Engineering a Nanobody Against a DUF4325 Protein

The target is a DUF4325 domain-containing protein from Oceanospirillaceae.

Target sequence: MKTYKMQEIFGIVCGDGTKALTFLKDCVLPSLQEKNSTVFDFEGVRVLSSSFSNALFGNLIINEGKSALTQIRFVNTSSLVQSEIKSGITLGLSKHSMKWHSEAITA

Starting nanobody, numbered sequentially along the chain: EVQLVESGGGLVQAGESLRLSCAASGSIADALFVGWYRQPPGKQREGVAAIDINGEIDYAESVKGRFAISKANAKNTVYLQMNSLRPEDTAVYYCKVRGVTDGYWGQGTQVTVSS

In silico complex, binder last:
Amino acid sequence: MKTYKMQEIFGIVCGDGTKALTFLKDCVLPSLQEKNSTVFDFEGVRVLSSSFSNALFGNLIINEGKSALTQIRFVNTSSLVQSEIKSGITLGLSKHSMKWHSEAITA
Amino acid sequence: EVQLVESGGGLVQAGESLRLSCAASGSIADALFVGWYRQPPGKQREGVAAIDINGEIDYAESVKGRFAISKANAKNTVYLQMNSLRPEDTAVYYCKVRGVTDGYWGQGTQVTVSS
């Protein structure tokens, strides 16, 4: 099991989409490919920006598909944080992101 | 925390149909996806059908054209219509609901298809 303490990594406001993409590539995707259960712990996080959530969770779904969610839990989330997580995942599931999904598969 | 109860399983002959239902104890309207999985005797659990939050539906290749998934958000219920059943469809069928933060499984309902 791998637990990411998001406030420690990104701060009270998770707003930097570039850092989110780096984190996905360097930490999250390798852990998921090793079949580790993944927990995102949002204790201390007040809000996520849409750019952060789209970059991290949208691209996670594009790269790994909806089945990756079986390995993932989100804990200590406010309703605002949950709403942004939902928005990012929903974008990744969107038919309009299929070209991102295709590019990620061929990479 | 959300509880799921499957029903509608049973013993049927090849070529017959069954309709499975999955009643959820809470709202499924905000689920990222809802779906059906099955575990054949002596095998690992495998995906059968799913509907995501955008309404996109996926089927396992082995059931495409024979099975139909649907949901009724007002009833917090997911359905699986299984037509043209084959002996290889014999399995315990499980409902799954993936909420935003976590996922939930039902206890399963047995479907047995005799030749």
């Amino acid at each position: 099991m791998k637990t990411y303490k998001m406030q420690e990594i990104f701060g009270i406001v998770c707003g930097d989409g570039t850092k989110a993409l780096t984190f996905l590539k360097d930490c999250v995707l390798p852990s998921l490919q090793e079949k580790n259960s993944t927990v995102f712990d949002f204790e201390g996080v007040r809000v996520l920006s849409s750019s952060f959530s789209n970059a991290l969770f949208g691209n996670l779904i594009i790269n790994e598909g909806k089945s990756a969610l079986t390995q993932i839990r989100f804990v200590n989330t406010s309703s605002l944080v949950q709403s942004e997580i939902k928005s990012g995942i929903t974008l990744g599931l969107s038919k309009h992101s299929m070209k991102w999904h295709s590019e990620a598969i061929t990479a | 925390e959300v509880q799921l109860v499957e029903s509608g399983g049973g013993l049927v002959q090849a070529g017959e149909s069954l309709r499975l239902s999955c009643a959820a104890s809470g709202s499924i309207a905000d689920a990222l996806f809802v779906g059906w999985y099955r575990q054949p005797p002596g095998k690992q659990r495998e995906g059968v059908a799913a509907i995501d939050i955008n309404g996109e539906i996926d089927y396992a290749e082995s059931v495409k054209g024979r099975f139909a998934i649907s949901k009724a958000n007002a009833k917090n219920t997911v359905y699986l219509q299984m037509n043209s059943l084959r002996p290889e469809d014999t399995a315990v069928y499980y409902c799954k609901v993936r909420g935003v933060t976590d996922g939930y499984w039902g206890q399963g309902t047995q479907v047995t298809v005799s030749s």

All structures and effects of mutations described here are inferred by computation, and none is measured.

The first variant changes V to L at position 100, in the nanobody's CDR3, and is predicted to reduce binding. Leucine rests against the same helical target residues as valine: Q82, I85 and K86. However, the nanobody shifts, its D30 loses a salt bridge to target K86, and its T101 stops packing against target F74. The longer side chain may be hard to accommodate in this setting. The starting sequence remains the best design so far.

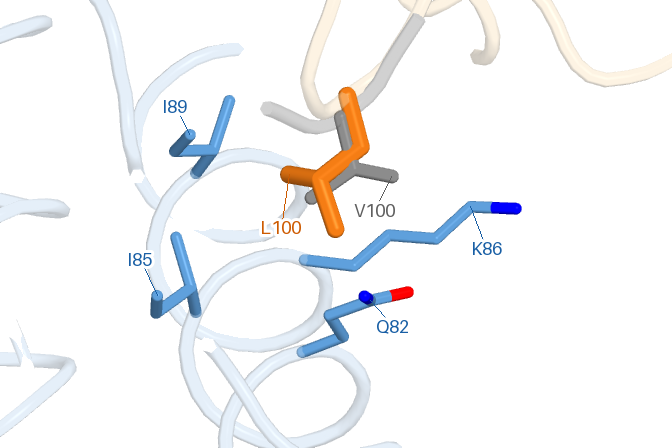
V to L at position 100 beside target Q82, I85, K86 and I89, with the old side chain gray, the new one orange and target residues blue. Here and below, any dashes link polar atoms that lie close in one sampled model; a bond that most other predictions lack is treated as absent in the text.

When A is changed to S at position 29, in CDR1, predicted affinity holds about steady. Neither residue makes lasting contact with the target, so the added hydroxyl presumably has little to act on. New contacts elsewhere, including nanobody R45 against target A107, bring no clear benefit, and alanine stays.

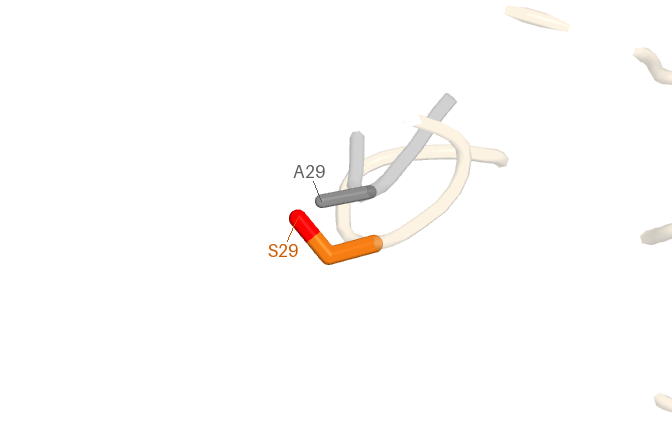
A to S at position 29, with no target residue near enough to be drawn.

If R to Q at position 98 is introduced in CDR3, the prediction is impaired binding. Arginine hydrogen-bonds to the backbone of target L69 and I72, whereas the shorter, neutral glutamine only packs against L69. The nanobody moves, its T101 lets go of target F74, and its D102 leaves target R73. Arginine's reach and hydrogen-bond donors appear to anchor the loop, and it is retained.

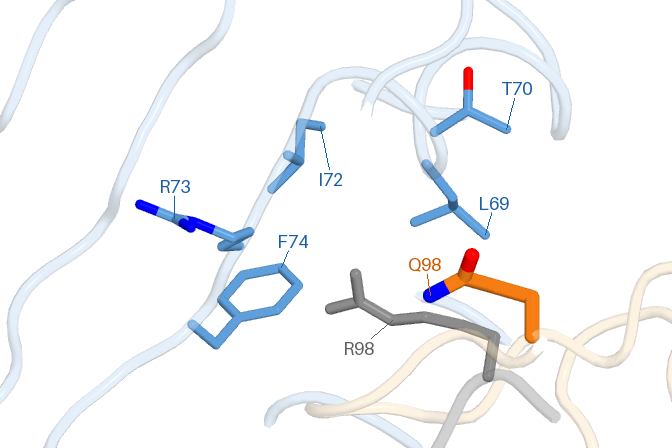
R to Q at position 98, with target L69, T70, I72, R73 and F74.

With the best design so far as the baseline, L to I at position 32 leaves predicted affinity about level. Leucine in this CDR1 position touches target L69 and I89, while isoleucine touches only I89. A similarly sized hydrophobic group against I89 seems sufficient, but it offers no advantage and is not adopted.

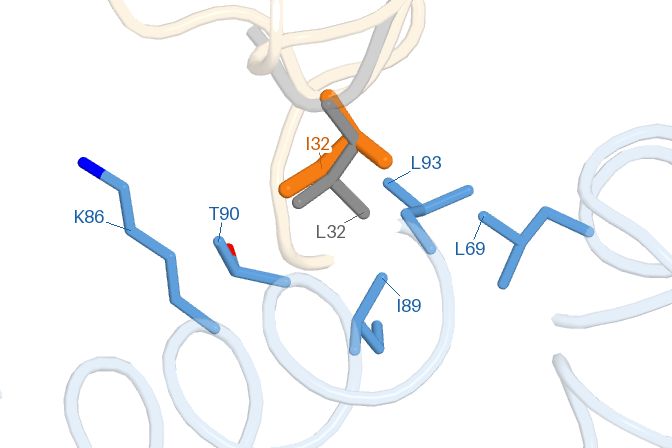
L to I at position 32, with target L69, K86, I89, T90 and L93.

The next variant changes I to L at position 53, in CDR2, and is expected to weaken binding. Isoleucine sits against target T90, but leucine only grazes T90 and L93. The neighboring nanobody N54 also loses its hydrogen bond to the T90 backbone, and a new salt bridge from nanobody D102 to target R73 does not compensate. Branching close to the backbone probably fits this helix surface better, and isoleucine stays.

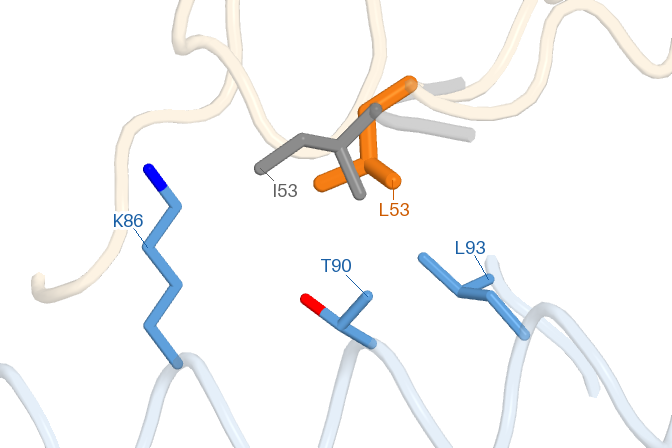
I to L at position 53, with target K86, T90 and L93.

As a result of N to S at position 54 and D to Y at position 58, both in CDR2, predicted affinity falls sharply. The complex can no longer be modelled reliably, so its new contacts are unknown. Previously, N54 hydrogen-bonded to the backbone of target T90, and D58 formed a salt bridge with target K66. Serine has less reach and tyrosine lacks the charge, so either could be responsible. Both are discarded.

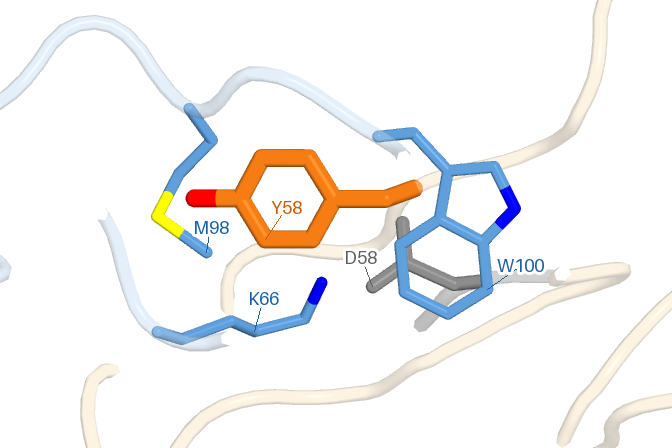
D to Y at position 58, with target K66, M98 and W100.

If D to Y at position 52 is introduced in CDR2, the prediction is improved binding. Aspartate forms a salt bridge with target K66. Tyrosine gives this up but packs against both K66 and L69, while nanobody E56 takes up a salt bridge to the lysine. Nanobody N54 trades its hydrogen bond to target T90 for contact with L93. The likely benefit is that the ring covers nonpolar surface while the lysine's charge stays paired. This variant becomes the best design so far.

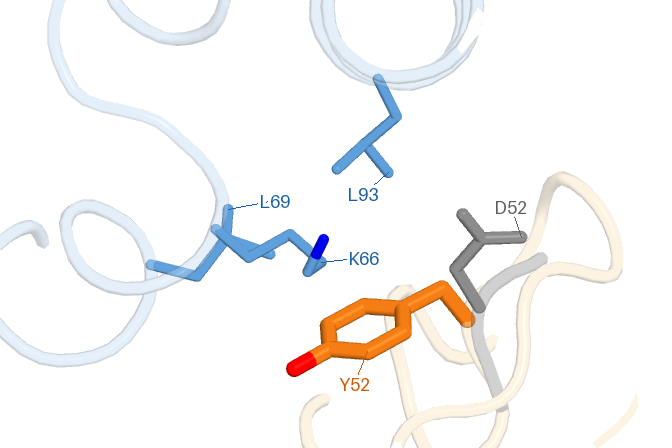
D to Y at position 52, with target K66, L69 and L93.

Relative to that design, T to D at position 101 keeps predicted affinity near baseline. Threonine in this CDR3 position packs against target F74 and Q82, and its backbone hydrogen-bonds to that of F74. Aspartate instead hydrogen-bonds to target T77 and Q82, while nanobody V100 gains contact with F74. The exchanges seem to balance, and the mutation is set aside.

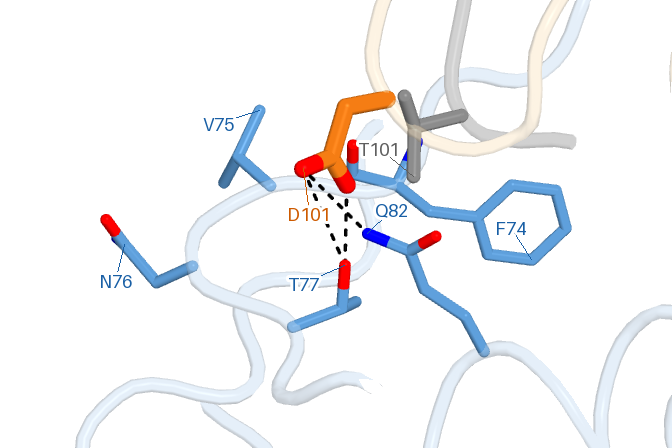
T to D at position 101, with target F74, V75, N76, T77 and Q82.

Changing Y to L at position 52 is predicted to reduce binding. Leucine still touches target K66, but contacts L93 in place of L69. CDR3 also loses contacts, including the backbone hydrogen bond from nanobody T101 to target F74. Hydrophobicity alone seems insufficient here, and the broad ring may seat the nanobody better. Tyrosine is kept.

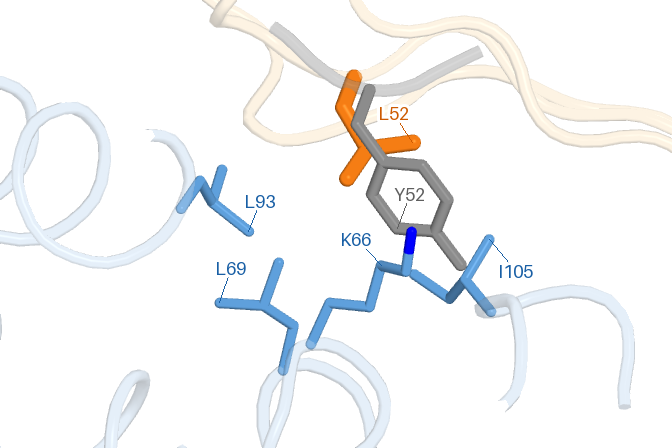
Y to L at position 52, with target K66, L69, L93 and I105.

With D to Y at position 30 in CDR1 and E to D at position 56 in CDR2, predicted affinity decreases. D30 forms a salt bridge with target K86, which tyrosine scarcely reaches. D56 preserves the salt bridge to target K66 and adds a hydrogen bond to S97, but nanobody T101 loses its backbone bond to target F74. The lost charge at position 30 is a plausible cause, although the pair does not isolate it. Neither mutation is kept.

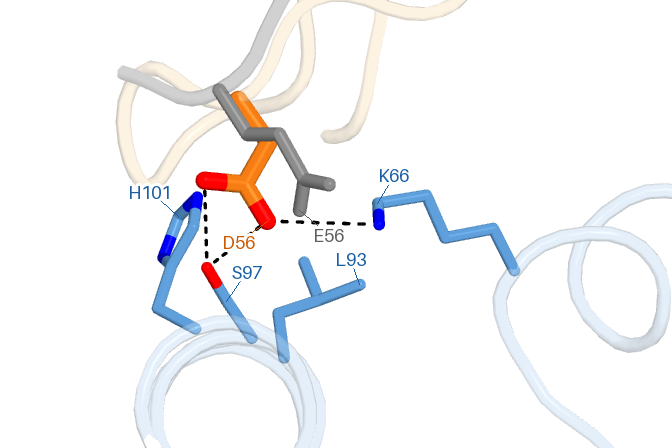
E to D at position 56, with target K66, L93, S97 and H101.

If E to D at position 56 is introduced with V to L at position 100, binding is expected to improve. D56 again engages target K66 and S97, and nanobody N54 gains a hydrogen bond to target S94. Leucine gives up valine's contact with target I85 but packs against F74, taking over the backbone hydrogen bond to that strand from nanobody T101. The same leucine was unfavorable in the starting sequence, so its effect appears to depend on its surroundings. Neither mutation can be credited alone, and both enter the best design so far.

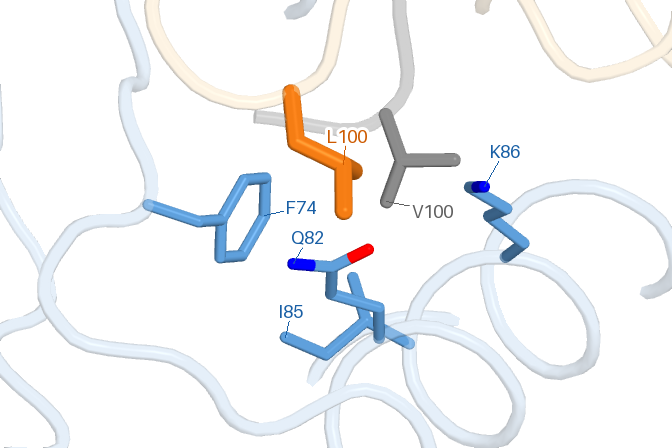
V to L at position 100, with target F74, Q82, I85 and K86.

Against this new baseline, D to Y at position 58 with L to K at position 100 greatly lowers predicted affinity. No dependable binding arrangement emerges. Tyrosine removes an acidic partner of target K66, and lysine would bring a positive charge to where leucine lay against target F74 and K86. Both variants containing Y58 fare very poorly, which casts suspicion on it, though each carries another mutation. The pair is rejected.

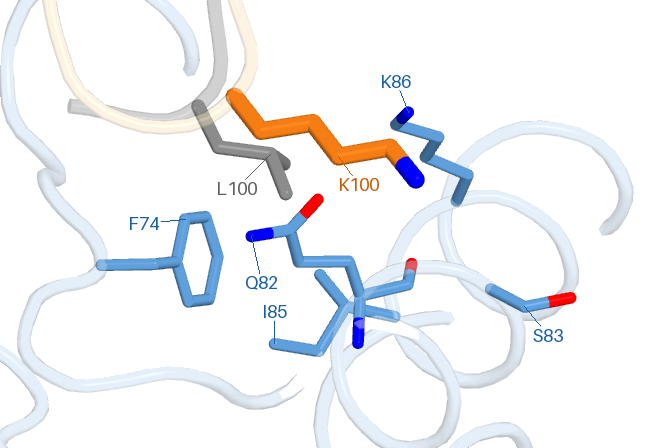
L to K at position 100, laid onto the earlier design's pose, with target F74, Q82, S83, I85 and K86.

The next variant combines L to V at position 32 with L to Q at position 100, and is predicted to reduce binding. Valine keeps target I89 and adds L69. Glutamine preserves the backbone bond to target F74, trades K86 for I85, and hydrogen-bonds to the Q82 backbone. These contacts do not explain the decline, though a smaller side chain at 32 or a polar one at 100 might bury nonpolar surface less well. Both leucines stay.

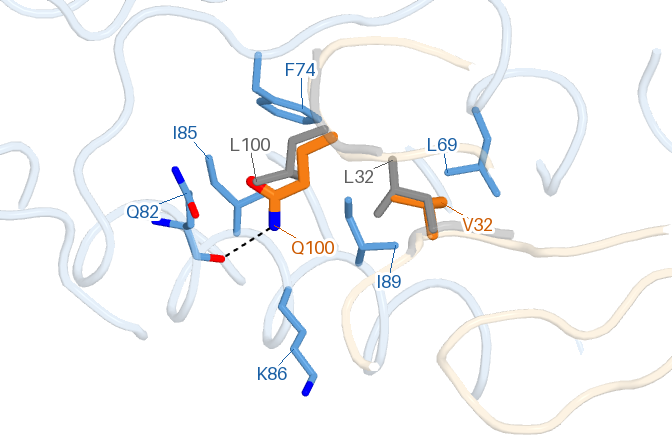
L to Q at position 100 and L to V at position 32, with target L69, F74, Q82, I85, K86 and I89.

As a result of D to E at position 56 and L to F at position 100, predicted affinity drops. Glutamate keeps the salt bridge to target K66 and the hydrogen bond to S97, but no longer packs against the lysine. Phenylalanine spreads onto target T77 and I85, yet the backbone bond to F74 disappears. Wider contact may not repay the loss of close fit at either position, and neither mutation is carried forward.

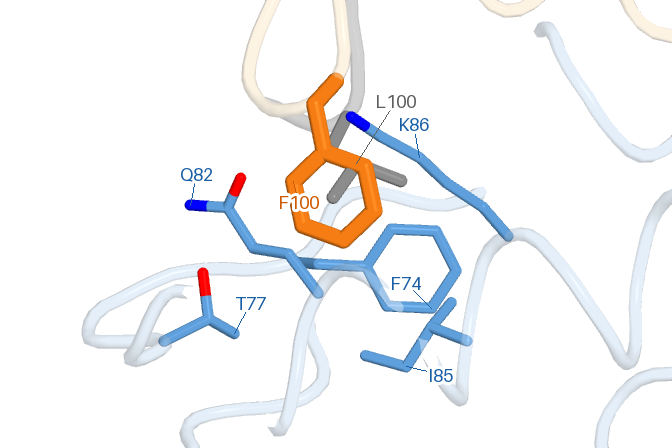
L to F at position 100, with target F74, T77, Q82, I85 and K86.

If G to E at position 103 is introduced in CDR3, the prediction is essentially unchanged binding. Glycine has no stable target contact, whereas glutamate forms a salt bridge with target R73. Meanwhile, hydrogen bonds involving the nanobody backbone are lost between L100 and target F74 and between T101 and target R73. The new charge pair may simply offset these losses, and glycine is retained.

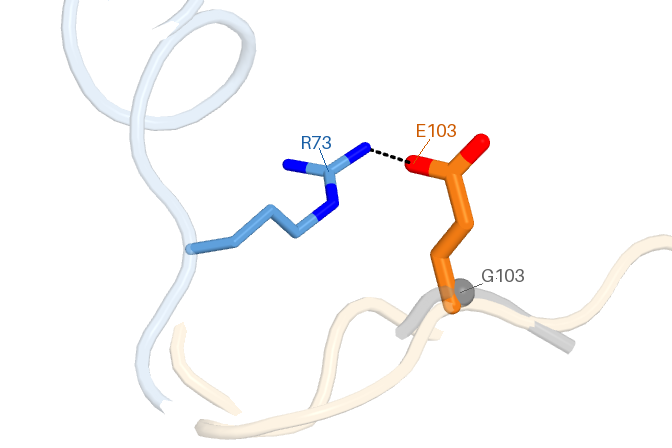
G to E at position 103, with target R73.

Compared with the best design so far, I to L at position 53 with N to F at position 54 lowers predicted affinity steeply. The nanobody cannot be placed with confidence. Before mutation, I53 touches target K86, while N54 lies against target T90 and L93 and hydrogen-bonds to S94. Phenylalanine cannot make that bond and may crowd the helix, and L53 was already unfavorable alone in the starting sequence. Both are discarded.

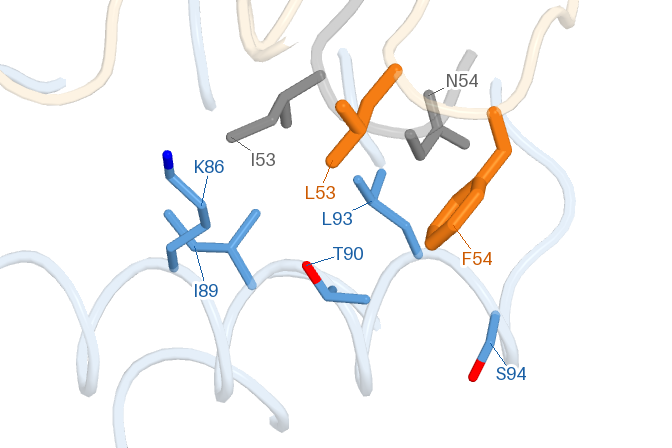
N to F at position 54 and I to L at position 53, with target K86, I89, T90, L93 and S94.

Changing F to Y at position 33 in CDR1 together with T to D at position 101 is predicted to enhance binding. Tyrosine keeps phenylalanine's contact with target L69 but loses T70. Aspartate only brushes target R73 and F74, where threonine made hydrogen bonds. Nanobody L100 gains contact with target I85, while nanobody D102 loses a salt bridge to R73. These contacts do not account for the improvement. D101 was neutral in an earlier design, but Y33 is never tested alone, so the credit belongs to the pair, and both are kept.

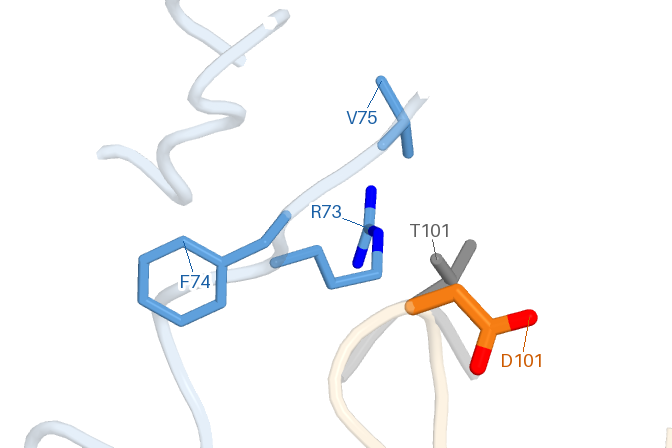
T to D at position 101, with target R73, F74 and V75.

This last variant is the best overall, with a confidently modelled interface and predicted binding far better than at the start. It carries F to Y at position 33, D to Y at 52, E to D at 56, V to L at 100 and T to D at 101.

Final sequence: EVQLVESGGGLVQAGESLRLSCAASGSIADALYVGWYRQPPGKQREGVAAIYINGDIDYAESVKGRFAISKANAKNTVYLQMNSLRPEDTAVYYCKVRGLDDGYWGQGTQVTVSS

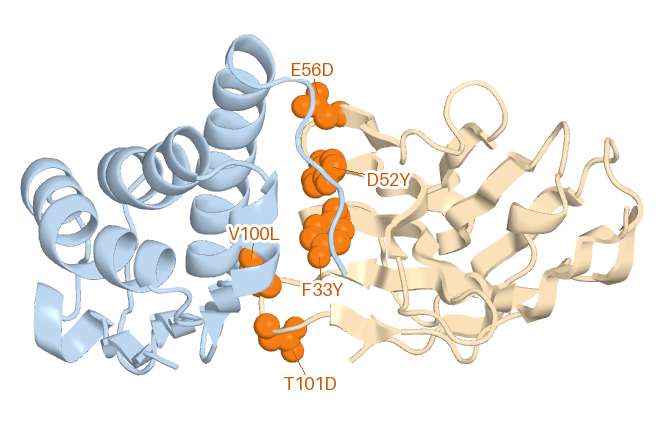
The final complex, with the target pale blue, the nanobody pale orange and side chains that differ from the start as orange spheres.

The predictions favor a binder that surrounds target K66 with both nonpolar surface and negative charge: tyrosine at nanobody position 52, which also covers target L69, and aspartates at 56 and 58. Along the target helix from Q82 to S97, they favor leucine or isoleucine at nanobody position 32, isoleucine at 53, and a compact hydrogen-bonding asparagine at 54, with D30 kept near target K86. At the target's strand, they favor arginine at nanobody position 98 to reach the backbone of L69 and I72. Leucine at 100, in the company of D56, packs against target F74 and pairs with its backbone. Nanobody Y33 and D101 are favored as a pair, and framework Y37 and W105 rest against the target's tail in the final model.

The predictions disfavor glutamine at nanobody position 98 and leucine at 52 or 53. On the less direct evidence of paired mutations, they also argue against tyrosine at 30 or 58, serine or phenylalanine at 54, and lysine, glutamine or phenylalanine at 100. An added salt bridge or a wider contact brings no predicted gain in the variants where it displaces the backbone hydrogen bond to target F74.